Minibinder edits against the Vibrio phage gp6-like head-tail connector protein

The target is the phage gp6-like head-tail connector protein from Vibrio, possibly a single domain of it: MLDLVKVKNQCSIDDDITEHDQQLTLYLSAAKRAVENYLNRPVYWTQEEVPQDPELVPENAFVAREDTELAVLLLIGHWFAHREAVTENSVKTLPLGVSFLLDFDRDINL

The starting binder is: HSSRERRRELRRELRRLVERLRRRKIELVRAIEANPGISEEEAERIFEDFKRKMYEAVREGLEKIEAAQ

Structure prediction before any mutation:
Amino acid sequence: MLDLVKVKNQCSIDDDITEHDQQLTLYLSAAKRAVENYLNRPVYWTQEEVPQDPELVPENAFVAREDTELAVLLLIGHWFAHREAVTENSVKTLPLGVSFLLDFDRDINL
Amino acid sequence: HSSRERRRELRRELRRLVERLRRRKIELVRAIEANPGISEEEAERIFEDFKRKMYEAVREGLEKIEAAQ
Repeated sequence: MLDLVKVKNQCSIDDDITEHDQQLTLYLSAAKRAVENYLNRPVYWTQEEVPQDPELVPENAFVAREDTELAVLLLIGHWFAHREAVTENSVKTLPLGVSFLLDFDRDINL
Repeated sequence: HSSRERRRELRRELRRLVERLRRRKIELVRAIEANPGISEEEAERIFEDFKRKMYEAVREGLEKIEAAQ
């Protein structure tokens, strides 16, 4: 499960340092969007997020796994190391390890 | 001993293989991340080689299931 503790560990920030918490929270949200876009499918980040009514669950829905979560952490670590603002160009250009983790689960429409 | 049971066994084996390969993906990414001596080009070759082998293994598993009618 993705949480701020894991994000801080990825960025080598001690748990008791809260100076970057707002920035890291924004990065976490942006990284989830980037992964969802790359997979080209709806993503539930926990099993609890999956609607109990199966008619509300998209046919190609995907429940995040440990490798999906690592891809998010790598994105955040990359952005934090460069301290760049999150932009459409930043989210469209995935680091090499991120695409490797995600390619197997990608829904390719073309 | 029916073909339905054989296909079920093969699907279980394929699922276990995929789970093992996913764990190895994570280990590989972490190992490359921890090694500053690996260039981006080397990492790309390693990732592509693993990915190719992974797809080939899964394809072979699916073919075994299809053949076990």

All structures, and all judgments of stronger, weaker or unchanged binding, are computed rather than measured.

The first variant makes I26F in helix 1 of the binder, where the isoleucine rests against target E66, D67 and L70. I26F is predicted to render the binder far less potent at binding the target. No reliable bound arrangement emerges, perhaps because the aromatic ring is too bulky for this spot. The starting binder remains the working design.

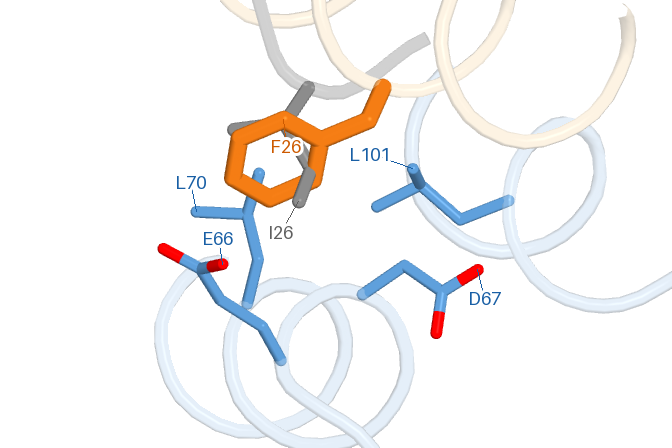
I26F is shown with the old side chain in gray, the new one in orange, and target E66, D67, L70 and L101 in blue. Here and below, any dashes link polar atoms that lie close in one sampled model; the discussion ignores those that don't recur across predictions.

E33A+E40Y+E44L replaces three binder glutamates: E33 hydrogen-bonds to target Q10, while in helix 2 E40 grazes target L96 and E44 lies against it. The combination probably impairs binding severely. The binder cannot be placed with confidence, and no single edit can be blamed.

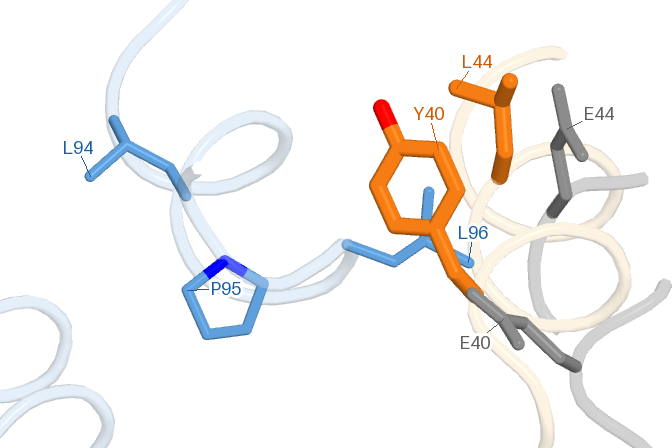
E40Y and E44L are overlaid on the earlier pose beside target L94, P95 and L96.

I26R puts a long, positive side chain where isoleucine meets target E66, D67 and L70. The predicted effect on affinity is strongly detrimental. Despite the nearby acidic residues, no dependable complex forms in the model. Together with I26F, this suggests that the position needs a compact hydrophobic side chain.

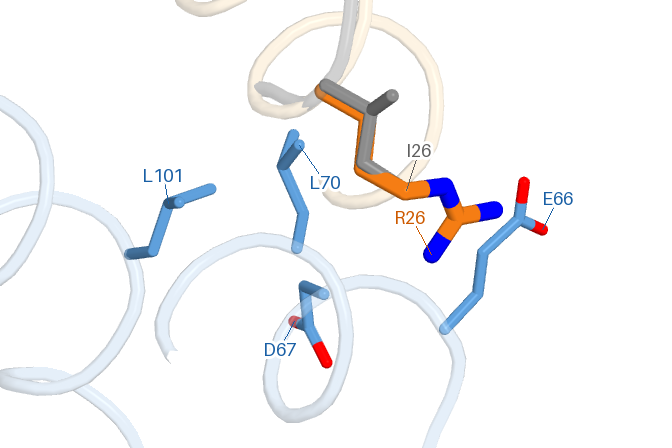
I26R is overlaid on the earlier pose with target E66, D67, L70 and L101.

K25V+V29D+E44Q alters both helices. Binder K25 forms a salt bridge with target D67, touches F100 and hydrogen-bonds to the L101 backbone; V29 sits among target L70, F100 and L101; and E44 meets target L96. Carrying these edits, the binder is probably much weaker than the working design. Its placement becomes uncertain. Burying aspartate among hydrophobic residues is a plausible cause, though V29D is not tested alone.

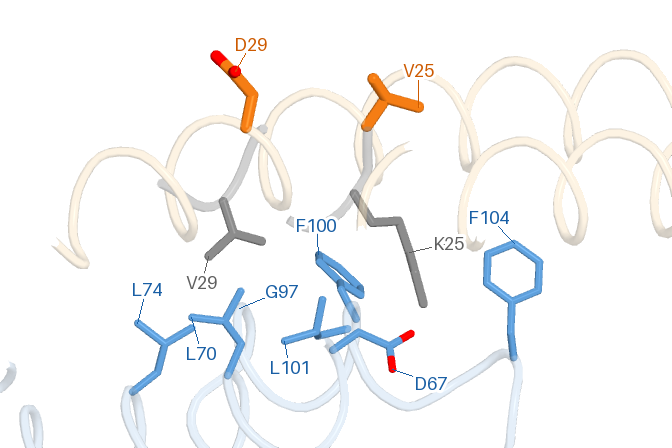
V29D and K25V appear with target D67, L70, L74, G97, F100, L101 and F104.

K51G removes a helix 2 side chain that lies along target F100 and pairs with D103. The call on predicted binding is far worse. No convincing bound pose remains. Glycine can supply neither the packing nor the charge, and it may also loosen the helix.

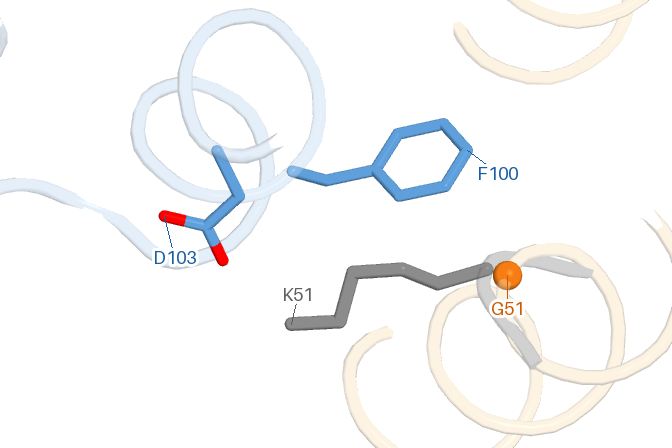
K51G is overlaid on the earlier pose near target F100 and D103.

In R30K+M54S+Y55D, the original R30 hydrogen-bonds to target Q10, M54 and Y55 press against target F104, and Y55 also bonds to the target D103 backbone. The edits are expected to render the binder less potent. K30 pairs with target E66 and touches L70, but S54 and D55 make no lasting contact. Binder L21 and K25 now reach target F104, and K25 loses its bridge to target D67. Losing the large side chains around F104 may be the cost, although the edits cannot be separated here.

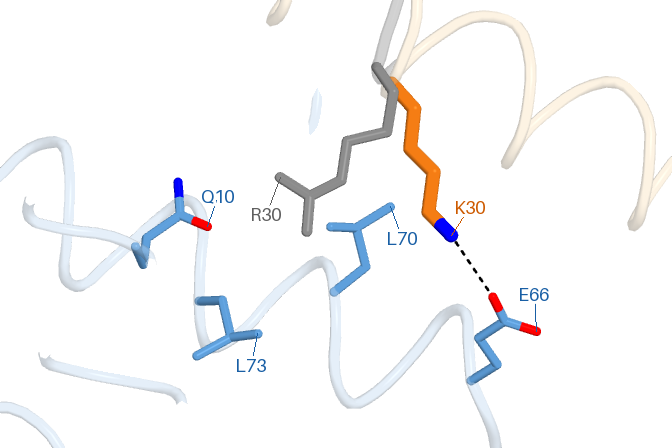
R30K is shown with target Q10, E66, L70 and L73.

K25R+I26A+E33A changes the helix 1 residues that pair with target D67, lie against target E66, D67 and L70, and bond to target Q10, respectively. It probably impairs binding greatly. The model offers no trustworthy complex. Alanine may be too small to fill the place of I26, but the other edits could also contribute.

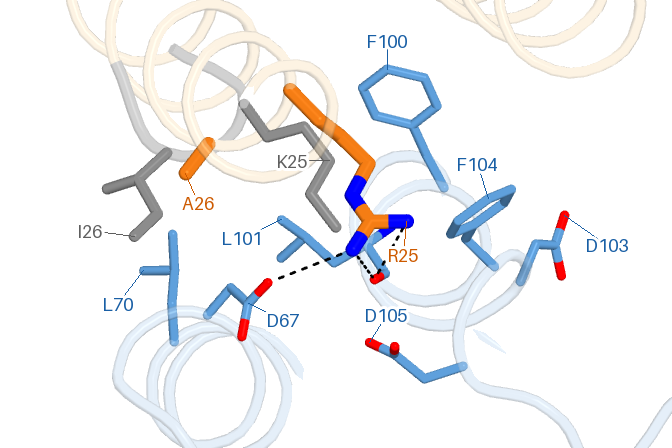
K25R and I26A appear with target D67, L70, F100, L101, D103, F104 and D105.

F47Y adds a hydroxyl to the helix 2 ring that covers target L96, G97 and F100. The expected effect on affinity is beneficial, and this variant becomes the working design. Tyrosine keeps the same partners. Elsewhere, binder K25 gains packing against target D67 and L101, and E33 trades its bond to target Q10 for contact with L74, while R22 leaves target F104 and V29 leaves target L70. The hydroxyl shows no bond of its own to the target, so the gain may come from a small resettling of the interface.

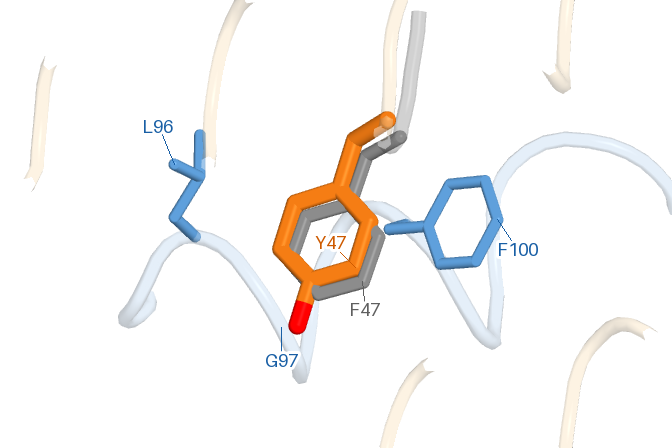
F47Y is shown against target L96, G97 and F100.

E44L, now alone, replaces the glutamate beside target L96. Carrying it, the binder is probably about as strong as the working design, which stays unchanged. Leucine touches L96 just as glutamate does, so extra hydrophobicity seems to add little. This hints that the loss with E33A+E40Y+E44L involves the other edits.

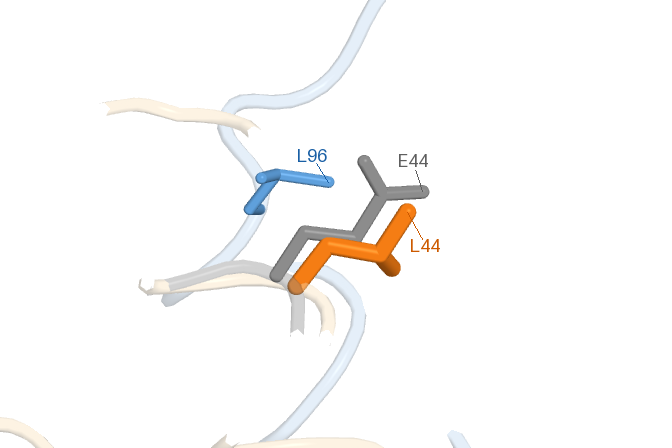
E44L is shown next to target L96.

K25M removes the charge from a lysine that contacts target D67, F100 and L101, with a salt bridge to D67 and a hydrogen bond to the L101 backbone. The call on predicted binding is better, and K25M joins F47Y in the working design. Methionine keeps only the packing against F100 and L101, while binder V18 and R22 gain contact with target F104 and Y55 bonds to the target D103 backbone. A flexible nonpolar chain likely suits this site because it avoids the cost of partly burying a charge.

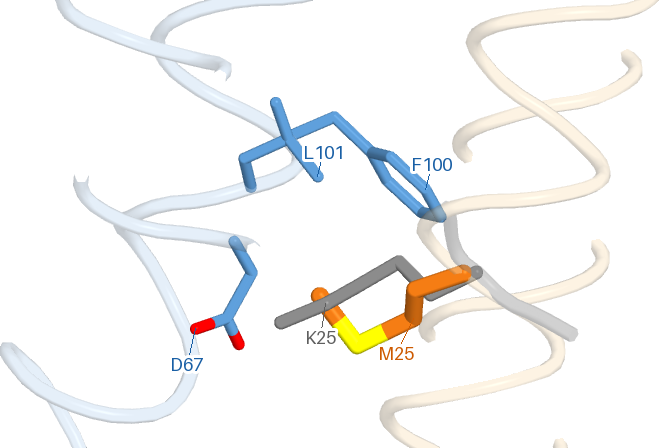
K25M appears with target D67, F100 and L101.

K51L replaces the lysine that now lies against target D103 and forms a salt bridge with it. The edit is predicted to render the binder far less potent. No well-defined complex results. Leucine favors helices yet fares poorly, as glycine does, which points to the charge and reach of lysine as the important features.

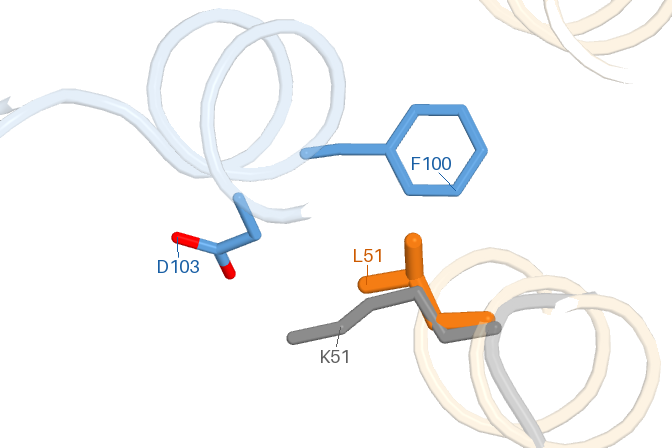
K51L is overlaid on the earlier pose beside target F100 and D103.

E19A trims a helix 1 glutamate that has no persistent contact with the target. It probably makes little difference to binding and is not kept. Alanine also stays clear of the target. Binder V18 loses target F104, and Y55 loses its hydrogen bonds to target D103 and D107, suggesting that these contacts contribute little.

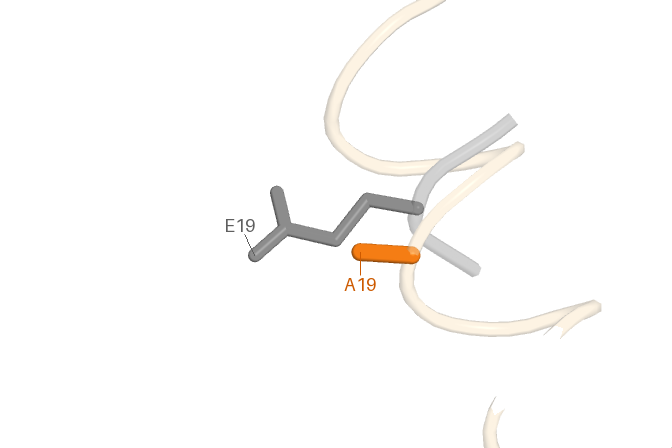
E19A is shown with no target residue near enough to draw.

L62R changes a helix 2 leucine that only brushes target L110. Essentially no effect on affinity is expected, and the working design stands. Arginine finds no steady partner, consistent with a position at the edge of the interface.

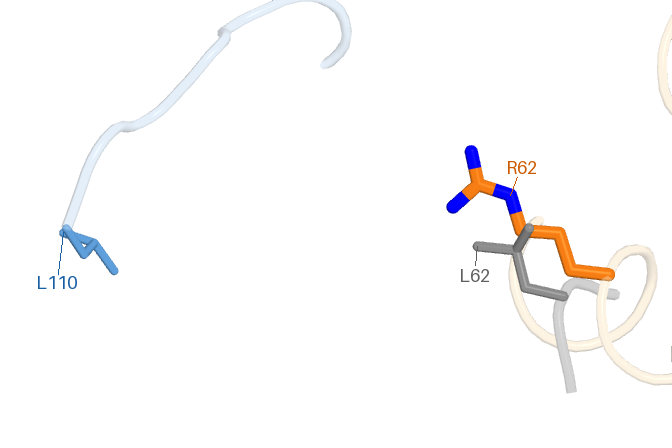
L62R is shown near target L110.

Y47R exchanges the ring over target L96, G97 and F100 for a charged chain. Carrying Y47R, the binder is probably far weaker than the working design. Arginine reaches the same residues, while nearby contacts shift: binder E44 loses target L96, V29 regains target L70, and E33 returns from target L74 to Q10. The contacts alone do not explain so large a loss; an aromatic ring presumably fits this nonpolar patch better than a charge.

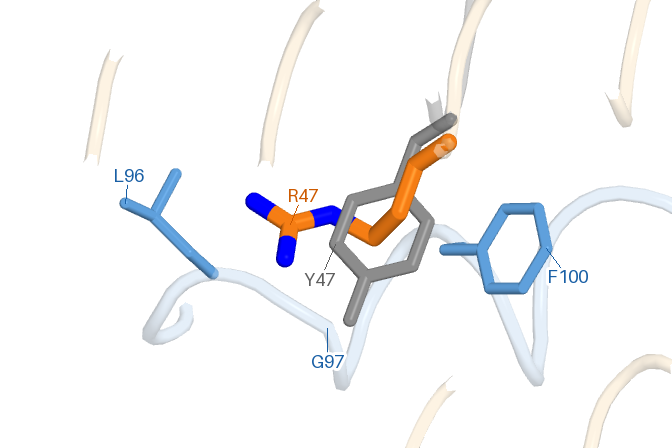
Y47R appears against target L96, G97 and F100.

R30K, on its own, shortens the basic helix 1 residue that now touches target L70. The call on predicted binding is no real difference, so R30 stays. Lysine preserves the L70 contact. Although the background differs, this makes M54S and Y55D the likelier sources of the loss with R30K+M54S+Y55D.

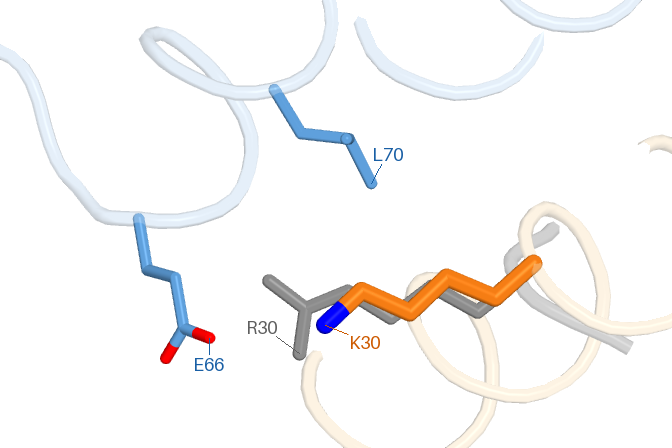
R30K is shown with target E66 and L70.

V58L enlarges a helix 2 residue that leans on target F104. It is predicted to render the binder neither appreciably more nor less potent, and it is not carried forward. Leucine still meets F104, while binder Y55 lets go of target D107 and the D103 backbone, again suggesting that those contacts are dispensable.

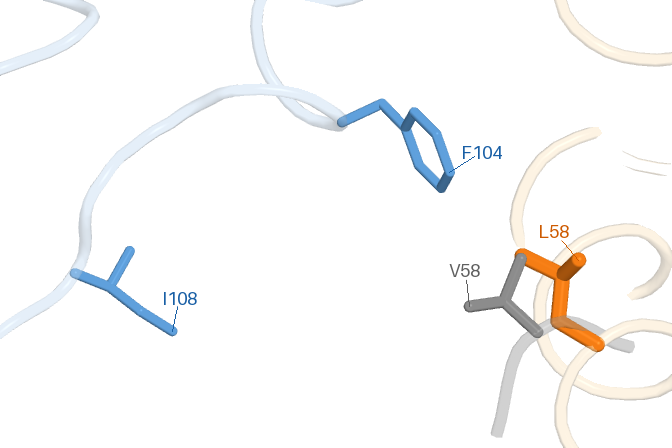
V58L is shown beside target F104 and I108.

Y47E puts an acid in place of the tyrosine on target L96, G97 and F100. It probably impairs binding severely. The model cannot settle on a bound position. With both charges faring poorly here, the patch appears to need an uncharged, preferably aromatic partner.

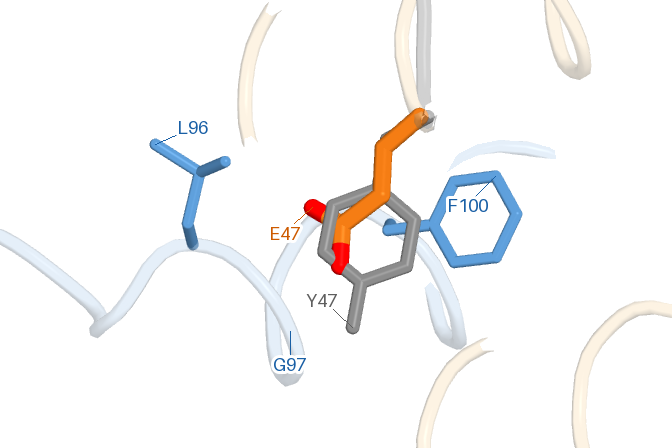
Y47E appears with target L96, G97 and F100.

E40R+A43E+Y55S edits helix 2. Binder E40 grazes target L96, A43 has no stable contact, and Y55 lies against target F104 and D107, hydrogen-bonding to D107 and the backbone of D103 and F104. The predicted effect on affinity is beneficial, and all three edits enter the working design. R40 and E43 both settle against target L96 as binder E44 leaves it, while S55 only skims target F104. Binder V29 gains target L70 and L74, R30 bonds to target Q10, and V18 and R22 lose target F104. Closer packing around L96, L70 and L74 may outweigh the losses, but no one edit can take the credit.

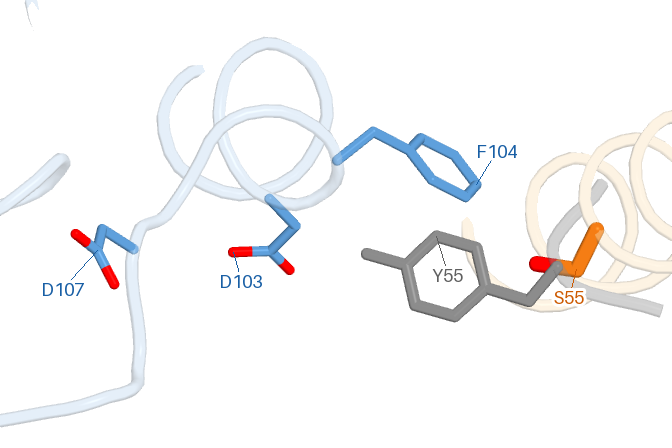
Y55S is shown with target D103, F104 and D107.

The best design overall carries K25M+E40R+A43E+F47Y+Y55S. Its interface is modelled with confidence, and it is predicted to bind far better than the starting binder. Its sequence is: HSSRERRRELRRELRRLVERLRRRMIELVRAIEANPGISREEEERIYEDFKRKMSEAVREGLEKIEAAQ

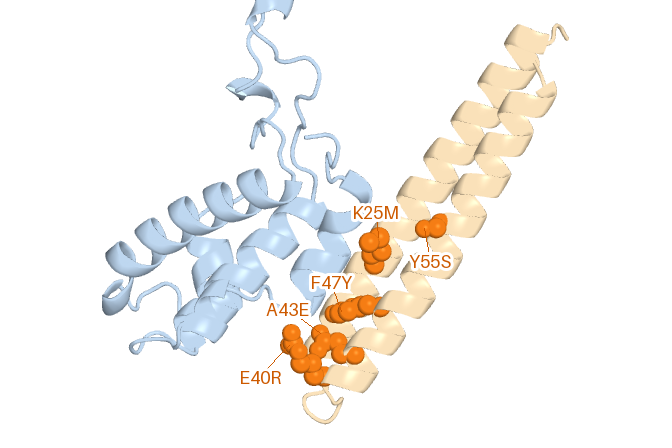
The whole final complex shows the target in pale blue, the binder in pale orange, and the side chains that differ from the start as orange spheres.

The predictions favor a binder that covers the nonpolar surface of target L70, L74, L96, G97, F100, L101 and F104. That means an aromatic ring at binder position 47, with tyrosine ahead of phenylalanine, methionine rather than lysine at 25, and compact hydrophobic residues at 26 and probably 29. Binder L28 and F50 on target F100, and M54 on target F104, complete this core, though none is tested alone.

Around the core, the predictions favor keeping lysine at 51, opposite target D103. The final model also pairs binder R22 with target D67 and D105, R23 with target E66, and R30 and E33 with target Q10. Long side chains at 40 and 43 with serine at 55 are favored as a set, while the single edits at 19, 30, 44, 58 and 62 change little. The changes to avoid are a charge at 47, a bulky or charged residue at 26, loss of the lysine at 51 and, less certainly, an acid at 29 or small polar residues at both 54 and 55.